How does a protein hold a surface that is oily in one place and charged right beside it? This site mixes hydrophobic side chains, arginines, a glutamate and the edge of a strand, and any polar group that a binder covers needs a partner in exchange for the water it loses. The target is a branched-chain amino acid transport system permease protein from Actinomycetes, possibly just one domain of it, and the binder is a nanobody. Every structure and binding verdict here comes from computation, with no experiment behind it.

The target reads: MAANEDRLVDKQLQVYEDWSAKHRRMIRSLITDELIEEHCKRPLGQHSDDLERVLQYFRRQPQAGKYIGVMTRPWAEYRIGVLSGVRGQPAKILDDETFPTEEAVLHGIFLRRVRDLKGE

The starting nanobody reads: QVKLQQSGGGLVQPGGSLRLSCAASESNVRLSDAGWYRQAPGNQRELVATISSDGSTNYADSVKGRFTISRDNAKNTVYLQMNNLEPGDTAVYYCNLYLLYANLDLFEYWGQGTQVTVSS

We number each chain sequentially, without an antibody scheme. The nanobody works mainly through CDR3, which pairs its backbone with the target's strand at G69 and M71 and reaches the helices carrying R59, E102 and R113. Mutations are always in the binder, and each trial challenges the best design so far, the incumbent.

We begin with E108→L in CDR3. The glutamate pairs its backbone with the target's G69 and M71, touches V70 and P90, and hydrogen-bonds to the backbone of A91. The variant probably binds about as strongly as the incumbent, which stays. Leucine gives up P90 and A91 but keeps V70 and the strand pairing, suggesting that the backbone matters more here than the charge.

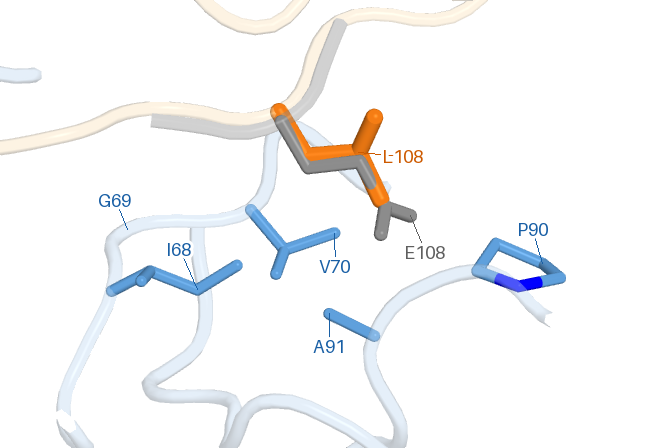
E108→L near the target's V70, P90 and A91, with the old side chain gray, the new one orange and target residues blue. The close-ups each come from a single predicted structure, whose polar contacts are dashed; the text goes by what most predictions agree on, which may be fewer bonds.

The second trial combines Y101→F and N103→D in CDR3. The tyrosine rests against the target's L44 and hydrogen-bonds to E102, while the asparagine grazes R59. According to the prediction, the pair makes the binder better at holding the target, and it becomes the incumbent. Phenylalanine lies against both L44 and E102, and aspartate still only grazes R59. The hydroxyl seems dispensable, and a negative charge near arginine may help, but we cannot divide the credit.

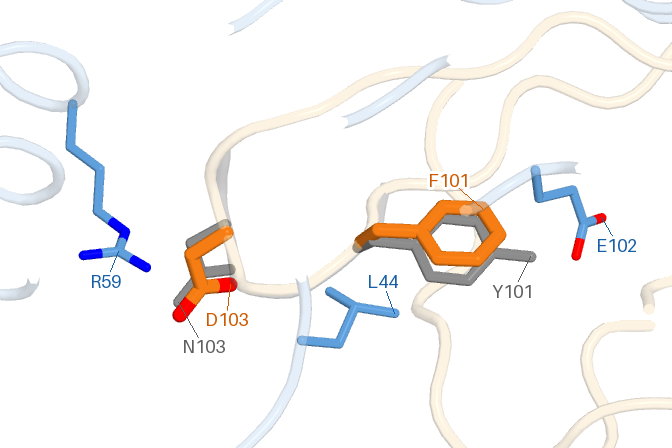
Y101→F and N103→D with the target's L44, R59 and E102.

Next come F101→K and F107→N. The first ring touches the target's L44 and E102; the second, also in CDR3, lies among the target's G69, E102, V105 and L106. Where these mutations are made, predicted affinity falls steeply. Lysine forms a salt bridge with E102, and asparagine hydrogen-bonds to the G69 backbone but lets go of the helix. The polar bonds apparently fail to repay the lost hydrophobic surface, though either mutation could be responsible.

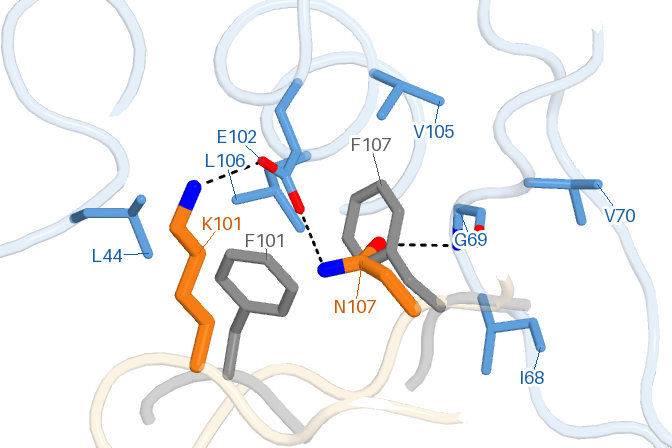
F101→K and F107→N among the target's L44, G69, E102, V105 and L106.

Now take S52→D in CDR2 with A102→G in CDR3. The serine just brushes the target's R87, and the alanine's backbone hydrogen-bonds to R59. The modelled grip neither tightens nor loosens, so the incumbent remains. Aspartate finds no steady partner, and glycine merely skims L44. The backbone bond to R59 passes to the binder's D103, which may explain the tolerance.

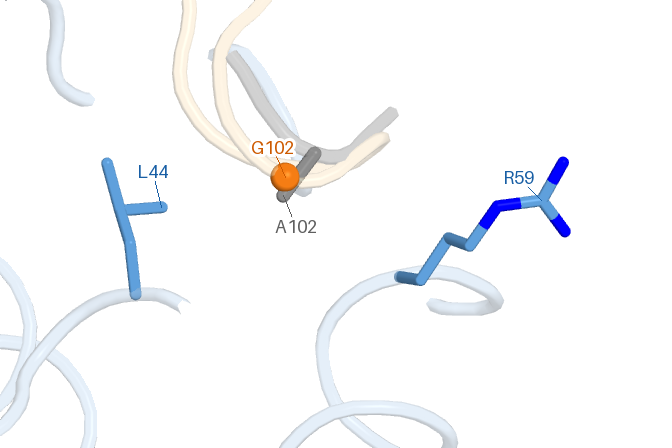
A102→G beside the target's L44 and R59.

Then we have L104→W and F107→W. The CDR3 leucine nestles against the target's F58, R59 and R113, and the phenylalanine sits between strand and helix. Compared with the incumbent, this variant's computed binding is far worse. W104 retains only R59, while W107 keeps the old ring's partners and adds the target's Y78. The binder's V2 also loses hold of E102. Extra bulk may disturb the fit, although neither tryptophan is tested alone.

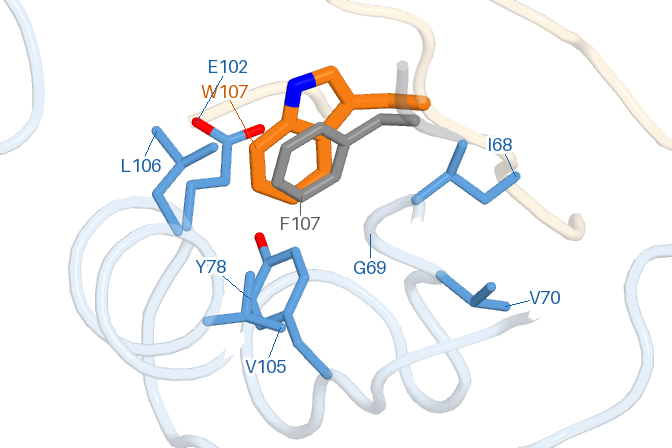
F107→W with the target's G69, Y78, E102, V105 and L106.

With A102→L we return to the alanine whose backbone bonds to the target's R59. This binder is expected to roughly match the incumbent and is not carried forward. Leucine preserves that bond and reaches L44, while the binder's F101 loses contact with the target's E102. Side-chain size seems to matter little here.

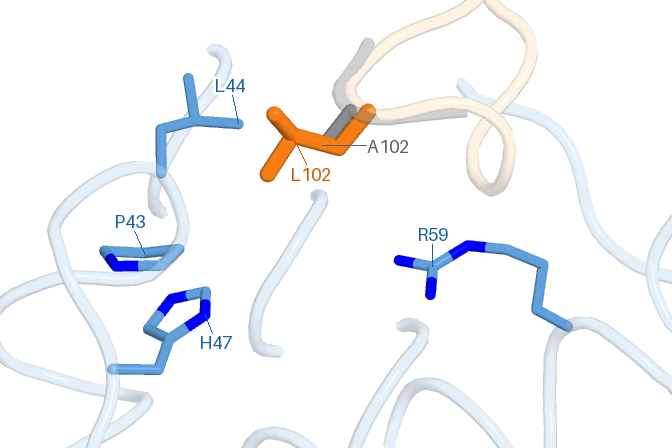
A102→L near the target's P43, L44, H47 and R59.

The following trial pairs S52→F with D103→S, replacing residues that lightly touch the target's R87 and R59, respectively. The variant probably binds about as strongly, leaving the incumbent in place. Phenylalanine settles against R87, serine has no lasting contact, and the binder's L104 loses F58. Both positions may be peripheral, or a gain may be cancelling a loss.

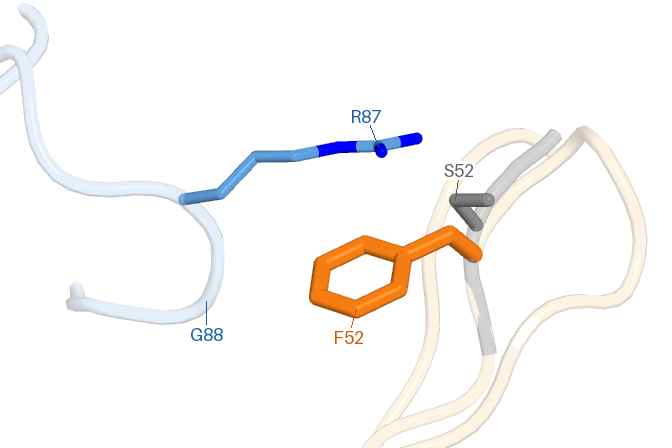
S52→F beside the target's R87 and G88.

We move to CDR1 for D33→L, where the aspartate has no steady contact with the target. By prediction, the mutation leaves the binder no better or worse at holding on. Leucine finds no partner either, and added hydrophobicity presumably earns nothing without a surface to cover.

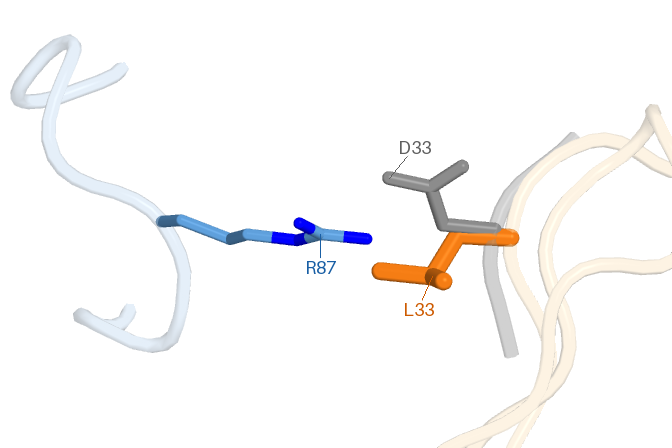
D33→L, shown with the target's R87.

At the end of CDR3 comes Y109→R. The tyrosine leans on the target's M71 and hydrogen-bonds to E102. With this mutation, computed affinity drops sharply. Arginine makes a salt bridge with E102 but abandons M71, and the binder's Q1 and V2 lose their hydrogen bonds to Y78 and E102. The tyrosine likely supports the neighbouring N-terminus in a way that charge pairing cannot replace.

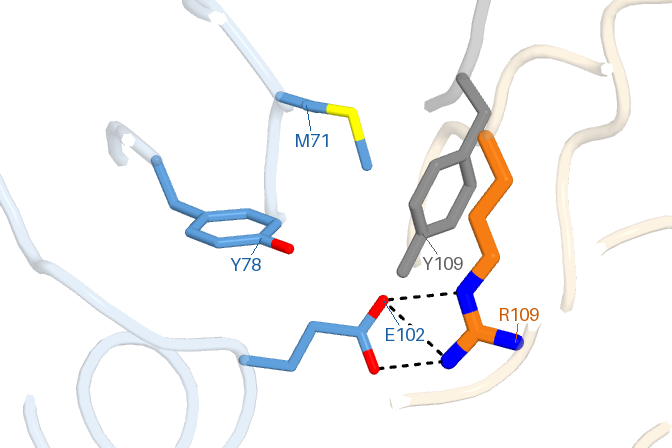
Y109→R with the target's M71, Y78 and E102.

D33→S revisits the CDR1 aspartate that lacks a stable partner. The predicted grip is essentially unchanged, and we keep the incumbent. Serine stays clear of the target too. With acidic, oily and small polar residues faring alike, this position appears to contribute little.

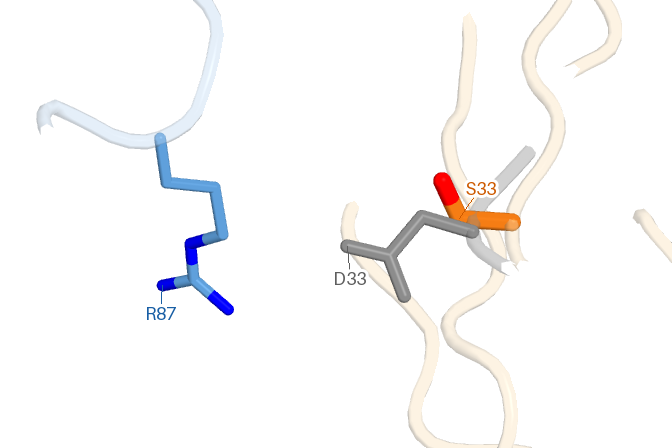
D33→S, shown with the target's R87.

Consider F107→Y together with E108→D. The phenylalanine contacts the target's G69, E102, V105 and L106, while the glutamate pairs with the strand and reaches P90 and A91. Against the incumbent, modelled binding comes out much worse. The variant cannot be placed reliably on the target, so we have no contacts to explain why. A hydroxyl may be hard to accommodate at 107, or aspartate, a poor strand former, may weaken the pairing.

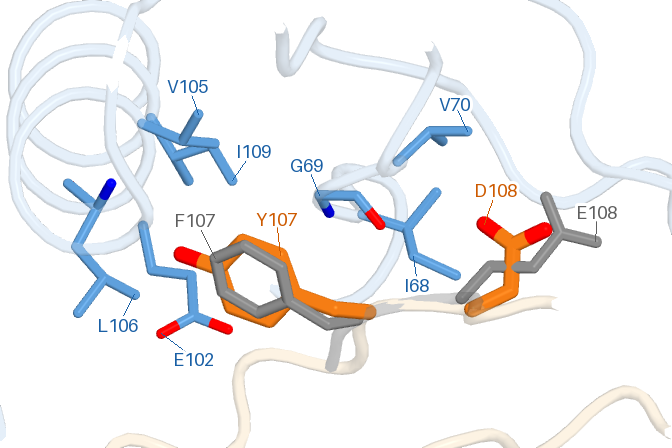
F107→Y and E108→D laid onto the earlier design's pose, near the target's I68, G69, V70, E102, V105, L106 and I109.

Next, L106→F accompanies Y109→R. The binder's L106 touches the target's I68 and L83 and pairs its backbone with G69; the tyrosine holds M71 and E102. This binder is predicted to fall far short of the incumbent. The pose shifts, with phenylalanine adding contact with G65 and a backbone bond to Y67. Arginine again bridges to E102 as M71 and the N-terminal bonds are lost. Since Y109→R is very costly alone, we can say only that phenylalanine does not rescue it.

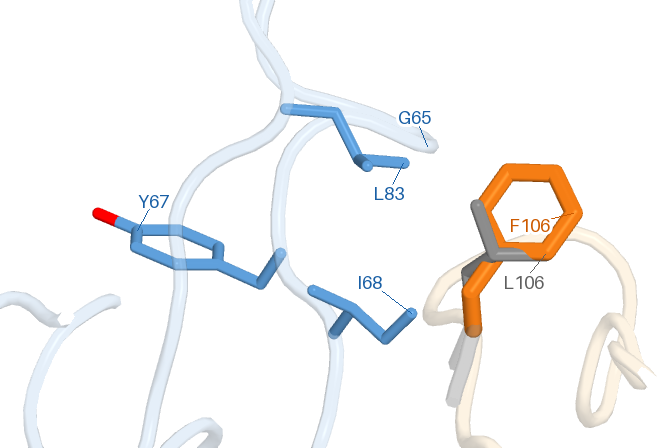
L106→F among the target's G65, Y67, I68 and L83.

Now L104→D joins Y109→W, replacing the leucine against the target's F58, R59 and R113 and the tyrosine against M71 and E102. The variant probably binds far less strongly. Aspartate forms a salt bridge with R59 but loses F58 and R113. Tryptophan keeps M71 without the hydrogen bond to E102, and the N-terminal bonds go again. Lost packing and lost hydrogen bonding could both contribute.

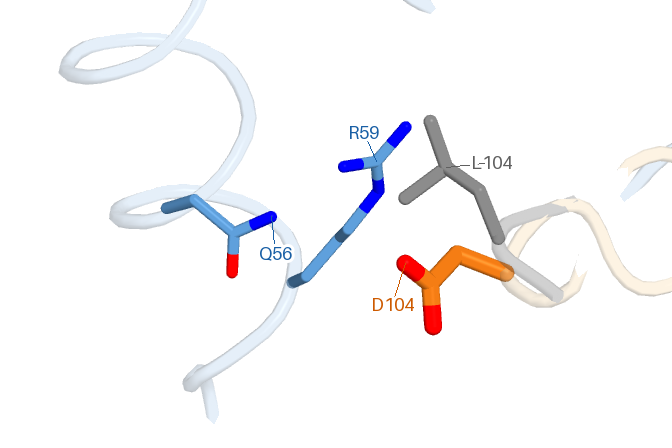
L104→D near the target's Q56 and R59, with the old binder laid onto the new pose.

F107→V stands alone, changing the ring that lies against the target's G69, E102, V105 and L106. The prediction is that it holds the target better, and it becomes the incumbent. Valine touches G69 and Y78 and leaves the helix, while the binder's F101 now reaches the target's L106. Lost contacts do not readily explain a gain. Plausibly, a compact, beta-branched, hydrophobic residue suits the strand pairing and lets its neighbours settle, a combination that asparagine and the aromatics lack.

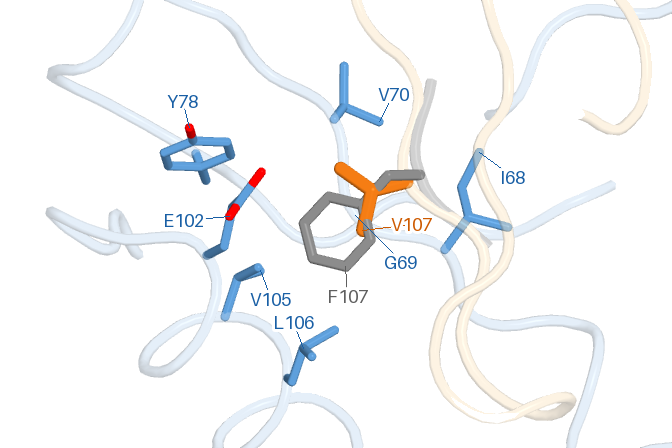
F107→V with the target's G69, V70, Y78, E102, V105 and L106.

On this background we examine Y109→W by itself. The tyrosine touches the target's M71 and E102 and hydrogen-bonds to the latter. With tryptophan, expected affinity declines. The larger ring touches M71, W75, Y78 and E102, yet the hydrogen bond disappears and the binder's Q1 loses Y78. Tyrosine's particular shape and hydroxyl seem worth more than additional surface.

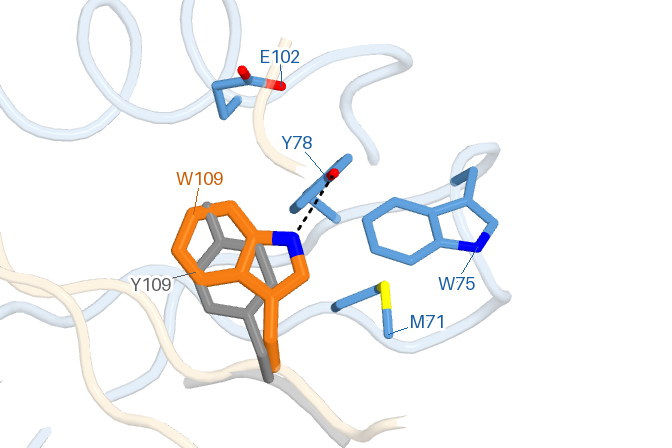
Y109→W among the target's M71, W75, Y78 and E102.

Then come F101→D and L106→A. The phenylalanine covers the target's L44, E102 and L106, and the binder's leucine touches I68 while pairing with G69. The modelled grip loosens greatly. No dependable pose emerges, so any explanation is tentative: aspartate would put like charge beside E102, and alanine would remove most of the cover over I68.

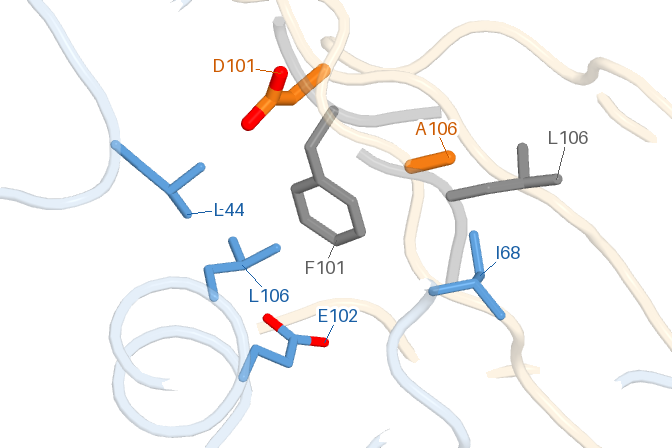
F101→D and L106→A with the target's L44, I68, E102 and L106.

The best design overall therefore carries Y101→F, N103→D and F107→V. It is predicted to bind far better than the start, with a confidently modelled interface.

Its sequence is: QVKLQQSGGGLVQPGGSLRLSCAASESNVRLSDAGWYRQAPGNQRELVATISSDGSTNYADSVKGRFTISRDNAKNTVYLQMNNLEPGDTAVYYCNLYLLFADLDLVEYWGQGTQVTVSS

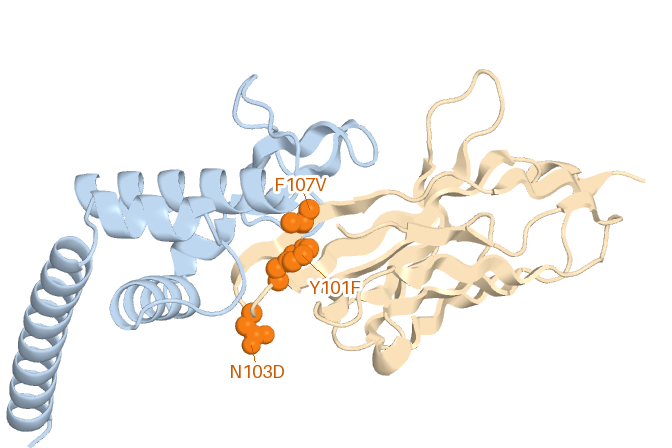
The final complex, with the target pale blue, the binder pale orange and side chains that differ from the start as orange spheres.

So what does this target want? The predictions favor a CDR3 whose backbone at 106 and 108 pairs with the target's G69 and M71, with a compact valine between them at 107. They favor tyrosine at 109, covering M71 and hydrogen-bonding to E102, beside an N-terminus that holds Y78 and E102. Less certainly, since these positions change only in pairs, they favor phenylalanine at 101 against L44, leucine at 104 against F58 and leucine at 106 against I68. The binder's D105 bridges to the target's R113 but is never varied. Binder positions 33, 52, 102 and 103 look permissive, and 108 accepts leucine. The predictions argue against tryptophans crowded into this loop, and against trading hydrophobic contact for a salt bridge, however inviting the target's charges look.